Researcher: The target is ChiS, the sensor histidine kinase of the chitin catabolic cascade in Vibrionaceae, and the binder is a 74-residue minibinder.

The target sequence, possibly a single domain: MDTMKTTLKVWENSNHKSKFELAEESGLWRVYLDRSTLQTRTLDKYLHIETLPKTPRWRTVLSTIDFVLERSHSHPEGRRELAQMKEQLQQLIHQ

The starting binder: SAERRRYERLVEEIRENFEEFLRIMREKGRGNPHLQRLRARMMRLLYELQKNPGDVEIAARVLREIREIMREAN

Computed backbone of the complex, before any changes:
């Protein structure tokens, strides 16, 4: 699954912030502190095809993409790629 | 060891404060620039904690600074 990886890459490159800040600032993914380690258990499942949930939260994925697109003007090539992936995902979900 | 137990108590208290901070952010954080600035401070402190596992002095300082954040957030 390349969509969420690309979303995270564009976020990190455009804002110099981690996936934990993406999760917390967007309000779309829960952040946990387990001992001294920050975790995004559900978001992480979307970073690899083998861990993708059986019924993926595609609306949440699309909302994450939109959040990052609104905050990625400093990285126009990555922004364009992400916008194309959003369109492709929307077409797949409607099928 | 006493040092390890102190570290674990500090981290548990940090976790409790972080969970309370997240509750505050869910309730009041949208459209609140002050709370959003406190969130940025909170995240930087938690990164420092994560990068320095077992360091009692860092954990103690992080907890002190988080307590200040919590006072400002309430």

What does the site look like?

Modeller: A helical part of the target presents Phe20 and the acidic Glu21, Glu24 and Glu25, with Ser18 nearby. Beside it, strands and loops supply Val31, Tyr32, Leu33, Arg35, Ser36, Thr37 and Leu38. Two binder helices lie against this surface. All the complexes here are models, and the outcomes are predictions drawn from them, not measurements.

Researcher: Each step is compared with the running best, initially the starting binder. What about Arg39Glu + Leu49Arg, in its second helix? Arg39 rests against target Glu24 and Glu25, and Leu49 against target Ser36.

Modeller: Predicted binding is far weaker, and the binder cannot be placed reliably. An acid facing two glutamates probably causes repulsion, though Leu49Arg may share the blame.

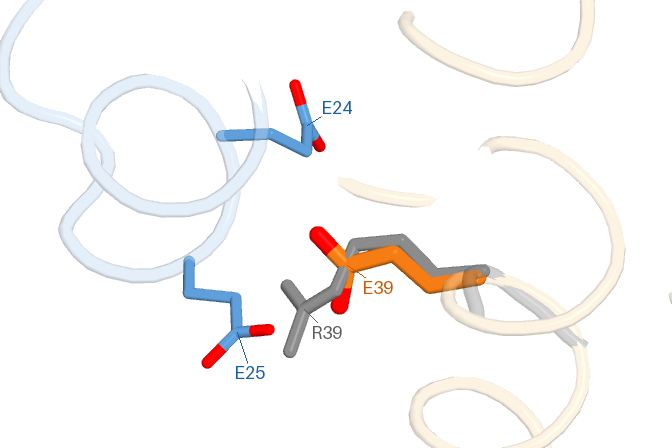
Arg39Glu overlaid on the earlier pose, with the old side chain gray, the new one orange, and target Glu24 and Glu25 blue. These views use one predicted model apiece and draw its polar contacts as dashes; a bond that most other predictions lack is treated as absent in the text.

Researcher: In the binder's first helix, Phe18 contacts target Val31, Leu33 and Leu38. How does Phe18Ile fare?

Modeller: It is predicted to be severely damaging, and no convincing pose emerges. Isoleucine is still hydrophobic, but likely too short to span the patch that the ring covers.

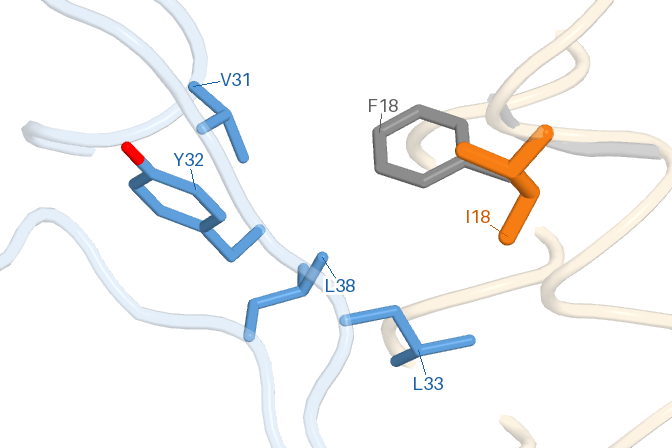
Phe18Ile overlaid on the earlier pose, with target Val31, Tyr32, Leu33 and Leu38.

Researcher: And Met43Phe + Gln50His? Met43 touches target Phe20 and Glu21, while Gln50 lies against target Thr37 and hydrogen-bonds to the Leu38 backbone.

Modeller: The pair is computed to be favorable and becomes the running best. Phe43 keeps methionine's contacts and also reaches target Glu24 and Leu38. His50 stays against Thr37 and hydrogen-bonds to it instead of Leu38. Fuller packing by Phe43 is a plausible cause, but this step does not separate the replacements.

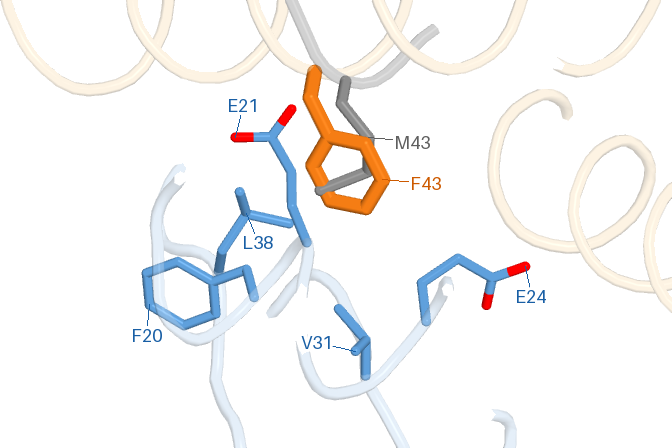
Met43Phe with target Phe20, Glu21, Glu24, Val31 and Leu38.

Researcher: Binder Arg15 leans on target Leu33. What does Arg15Lys do?

Modeller: It scores below the running best and is dropped. Lysine keeps both the charge and the Leu33 contact, so the contacts leave the loss unexplained.

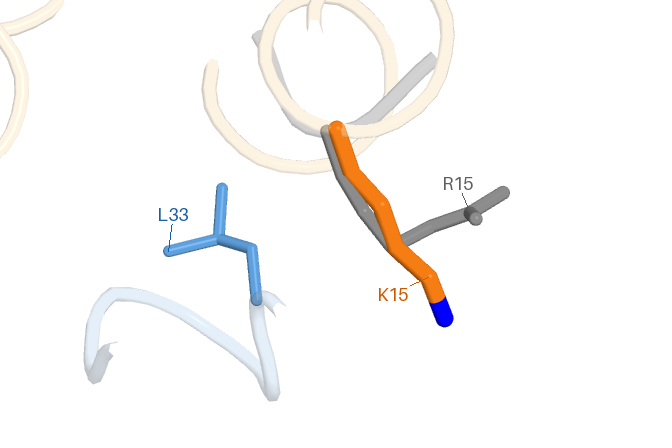
Arg15Lys beside target Leu33.

Researcher: What about Met42Phe, where the methionine has no lasting contact with the target?

Modeller: This variant is predicted to bind more weakly, so Met42 stays. Phe42 has no lasting contact either. Binder His50 gains a hydrogen bond to the target's Leu38 backbone, but Phe18 loses Leu38, and binder Tyr47 loses a hydrogen bond to target Glu21. The rigid ring may shift the helices indirectly.

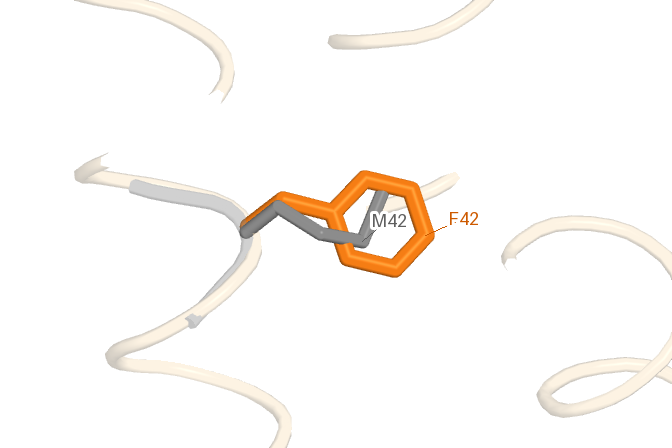
Met42Phe, with the old binder overlaid on the new pose and no target residue near enough to draw.

Researcher: How about Phe18Val + Met25Val? Phe18 now covers target Val31, Tyr32, Leu33 and Leu38, while Met25 only grazes target Glu24.

Modeller: That is computed to be strongly unfavorable. Val18 just brushes Leu33, and Val25 makes no stable contact. Binder Arg15 and Leu22 lose their packing, and new contacts, including a salt bridge from Arg39 to target Glu24, do not compensate. Together with Phe18Ile, this suggests that position 18 needs a large side chain, although Met25Val could contribute.

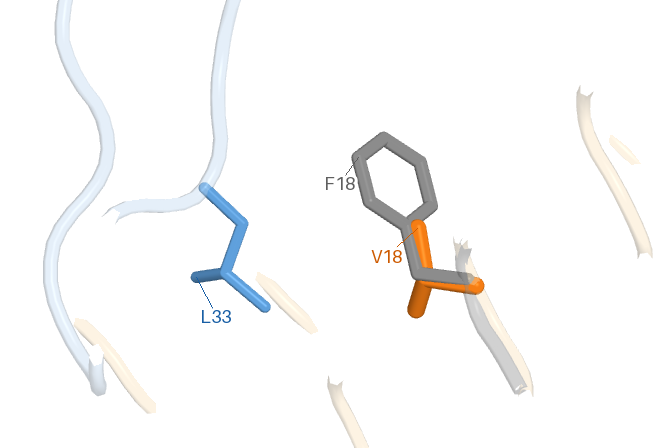
Phe18Val near target Leu33, with the old binder overlaid on the new pose.

Researcher: Binder Leu49 sits against target Ser36. What happens with Leu49His?

Modeller: Predicted binding is stronger, and His49 joins Phe43 and His50 in the running best. It touches the same serine. A polar ring may suit that polar loop, but no new hydrogen bond appears to explain the gain.

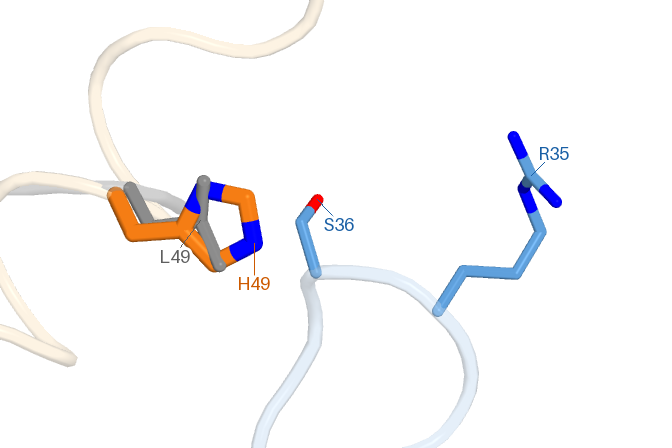
Leu49His with target Arg35 and Ser36.

Researcher: And Arg44Lys? In this design, Arg44 makes no consistent contact with the target.

Modeller: It is predicted to be tolerated, with no gain, so arginine stays. Lysine also fails to engage the target and preserves the charge, which probably explains the similar result.

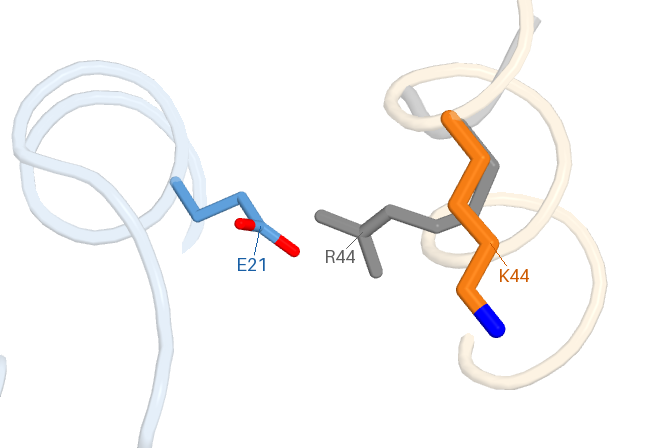
Arg44Lys near target Glu21.

Researcher: Binder Arg39 currently rests on target Glu25. How does Arg39Tyr compare?

Modeller: It scores far below the running best. Tyr39 lies against target Glu24, and His50 gains contacts, but in the first helix Arg15 loses target Leu33 and Phe18 loses target Val31 and Tyr32. A bulky neutral ring beside the acids seems to change how the whole binder sits.

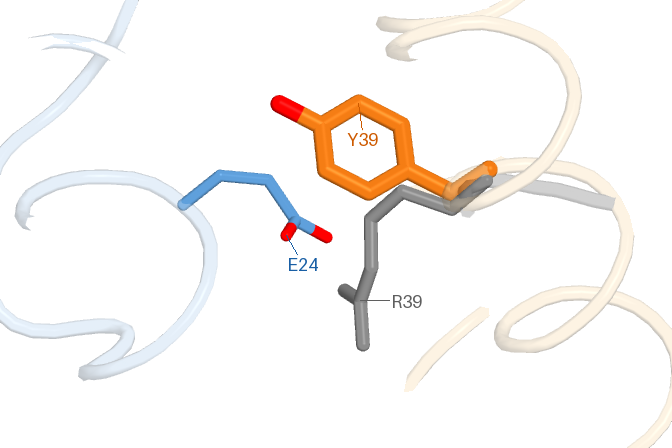
Arg39Tyr near target Glu24, with the old binder overlaid on the new pose.

Researcher: Binder His50 contacts target Thr37. What does His50Gln, a return to the starting residue, give?

Modeller: The variant is predicted to bind more tightly and becomes the running best. Gln50 keeps Thr37 and again hydrogen-bonds to the target's Leu38 backbone, which its flexible amide probably reaches more easily. This also suggests that Met43Phe drives the gain of the earlier pair.

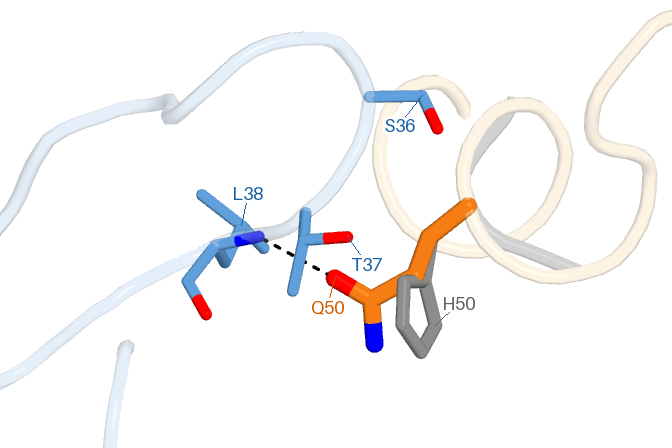
His50Gln with target Ser36, Thr37 and Leu38.

Researcher: What about Leu22Met + Arg44His? Leu22 lies against target Glu24, and Arg44 now forms a salt bridge with target Glu21.

Modeller: The pair is predicted to be damaging and is not kept. Met22 only skims target Val31, His44 loses the salt bridge, and Phe18 slips off target Tyr32. Histidine is shorter and mostly uncharged, so lost attraction may matter, as may looser packing at position 22.

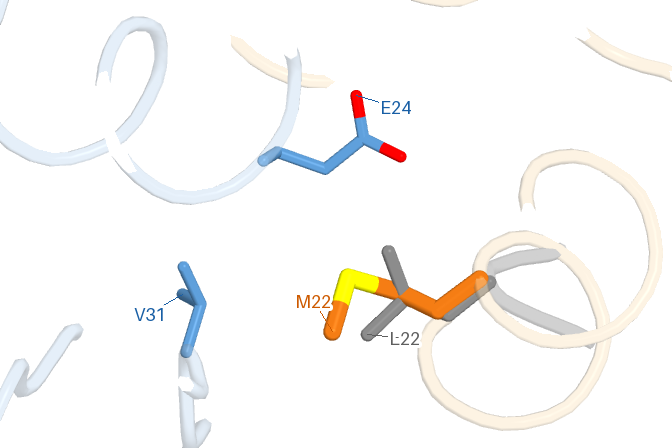
Leu22Met with target Glu24 and Val31.

Researcher: And Ile14Gln + Gln50Leu? Ile14 has a glancing contact with target Leu33, while Gln50 holds target Thr37 and the Leu38 backbone.

Modeller: Predicted binding is much weaker. Gln14 hydrogen-bonds to target Ser36, and Leu50 settles against that serine too. Binder Arg15 loses its packing, Arg39 its salt bridge to target Glu24, and Tyr47 its hydrogen bond to target Ser18. Leucine's side chain cannot hydrogen-bond to the backbone, a likely cost, though either replacement could cause the rearrangement.

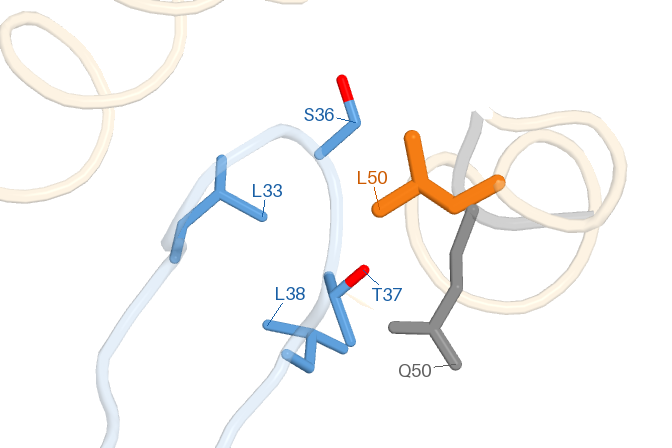
Gln50Leu with target Leu33, Ser36, Thr37 and Leu38.

Researcher: How does Leu22His + Gln50Leu fare, changing the leucine against target Glu24 and that same backbone-bonding glutamine?

Modeller: It is computed to be highly unfavorable, with no dependable pose to inspect. Both variants carrying Leu50 fall far behind, which points toward a need for the hydrogen bond, but neither tests that replacement alone.

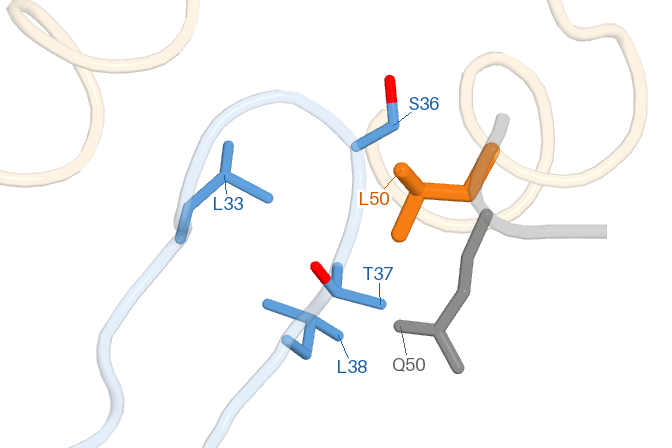
Gln50Leu beside target Leu33, Ser36, Thr37 and Leu38.

Researcher: What about Leu22Val + Phe43Val? Both old residues touch target Glu24, and Phe43 also meets target Phe20, Glu21 and Leu38.

Modeller: This variant is predicted to bind far more weakly, and its placement is uncertain. Valine is smaller than either residue and less suited to helices, so lost packing and a less stable fold are both plausible.

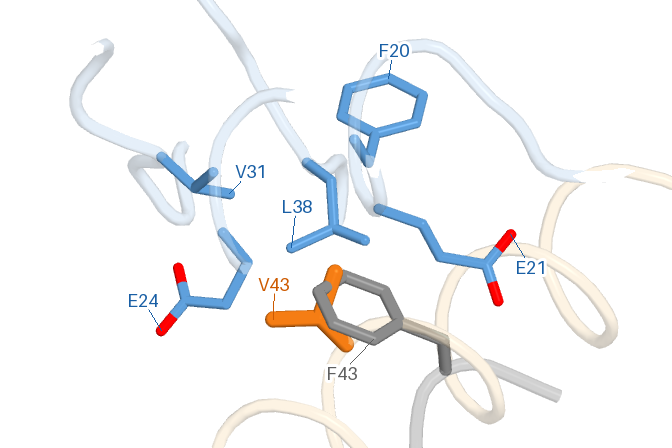
Phe43Val with target Phe20, Glu21, Glu24, Val31 and Leu38.

Researcher: Binder Arg39 now lies along target Glu24 and Glu25, with a salt bridge to Glu24. What does Arg39Leu do?

Modeller: It scores below the running best. Leu39 still touches Glu24, but the salt bridge and the Glu25 contact are gone, and Phe18 loses target Tyr32. Leucine seems to replace some of arginine's packing while offering nothing in place of its charge.

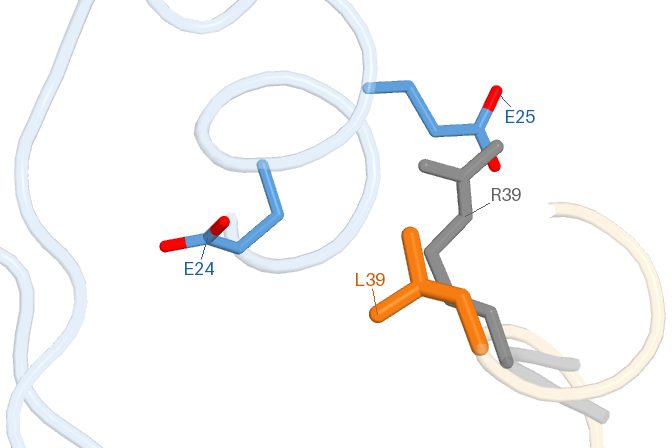
Arg39Leu with target Glu24 and Glu25.

Researcher: And Val11Leu + His49Leu? Val11 contacts target Arg35, and His49 contacts target Ser36.

Modeller: Predicted binding is about the same, so the running best stands. Leu11 reaches both Arg35 and Ser36, and Leu49 keeps Ser36. Since histidine outscores leucine at position 49 in the earlier step, Leu11 may be offsetting a loss.

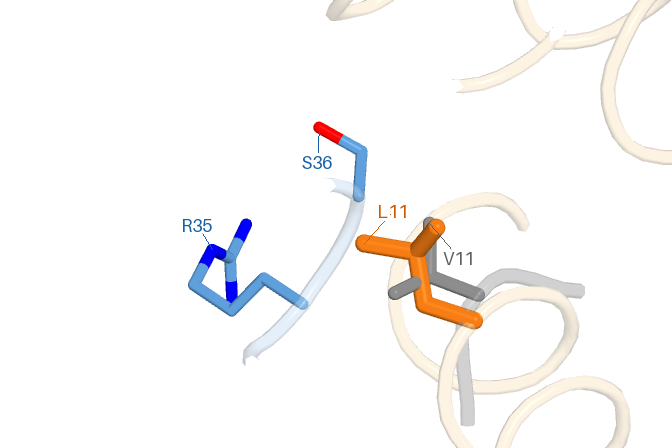
Val11Leu with target Arg35 and Ser36.

Researcher: Binder Glu19 lightly brushes target Tyr32 and Leu33. How about Glu19Lys?

Modeller: The charge reversal is predicted to be tolerated, but brings no gain and is not carried forward. Lys19 makes no persistent contact, so the position is probably peripheral.

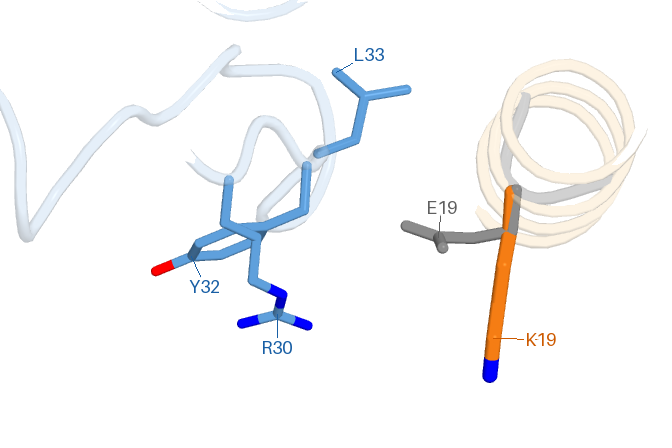
Glu19Lys near target Arg30, Tyr32 and Leu33.

Researcher: What about Glu8Gln, where the glutamate only just reaches target Arg35?

Modeller: It scores about level with the running best, and Glu8 stays. Gln8 has no regular contact with the target, suggesting that any attraction between Glu8 and Arg35 contributes little.

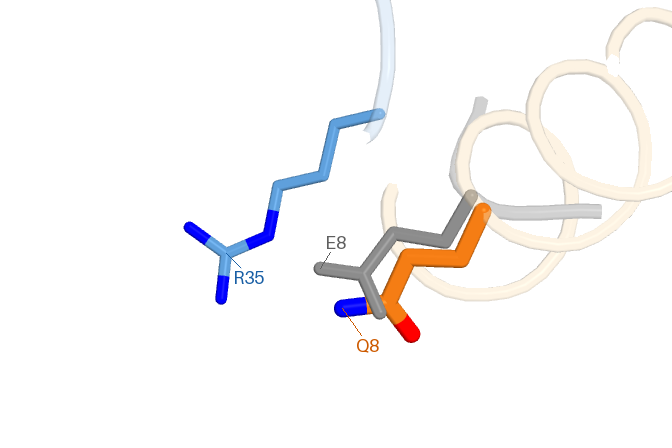
Glu8Gln near target Arg35.

Researcher: How does Arg39Tyr fare with Gln50 in place, now that Arg39 touches target Glu24 and Glu25 and bridges to Glu24?

Modeller: It is again predicted to be very damaging, this time without a reliable pose. Tyrosine, leucine and glutamate all lack the positive charge that this acidic patch appears to favor.

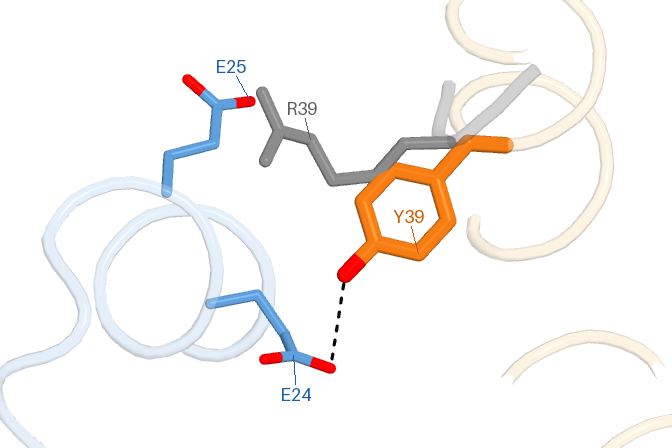
Arg39Tyr with target Glu24 and Glu25.

Researcher: Which design is best overall?

Modeller: The one carrying Met43Phe + Leu49His, with Gln50 as in the starting binder. It scores far above the start, and its interface is predicted with confidence.

Its sequence: SAERRRYERLVEEIRENFEEFLRIMREKGRGNPHLQRLRARMFRLLYEHQKNPGDVEIAARVLREIREIMREAN

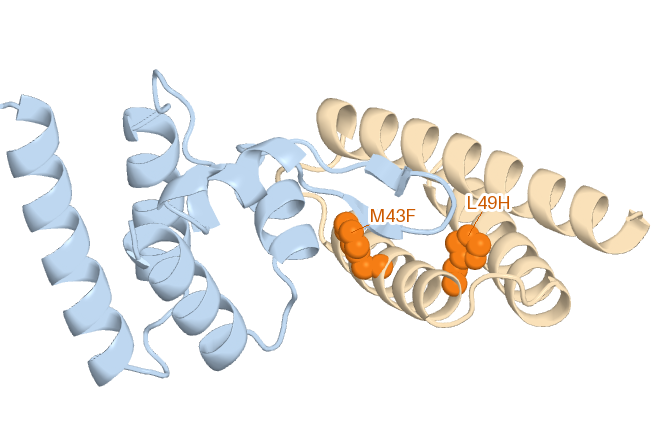
The final complex, with the target pale blue, the binder pale orange and the side chains that differ from the start as orange spheres.

Researcher: What does this target want from a binder?

Modeller: The predictions favor large aromatic side chains at binder positions 18 and 43. Phe18 covers target Val31, Tyr32 and Leu33, Phe43 covers target Phe20, Glu21 and Glu24, and both meet target Leu38, as do binder Leu46 and Tyr47.

Around that core, they favor arginine at 39 facing target Glu24 and Glu25, glutamine at 50 for the Leu38 backbone, histidine at 49 beside target Ser36, and arginine over lysine at 15. Leu22's packing, Arg44's salt bridge and Tyr47's hydrogen bonds to target Ser18 and Glu21 also feature in the modelled interface, though their separate contributions are uncertain. Positions 8, 19 and perhaps 11 have room for variation.

The predictions argue against small branched residues in place of the two phenylalanines, neutral or acidic residues at 39, and probably leucine at 50. They also disfavor phenylalanine at 42, even though that position sits outside the interface.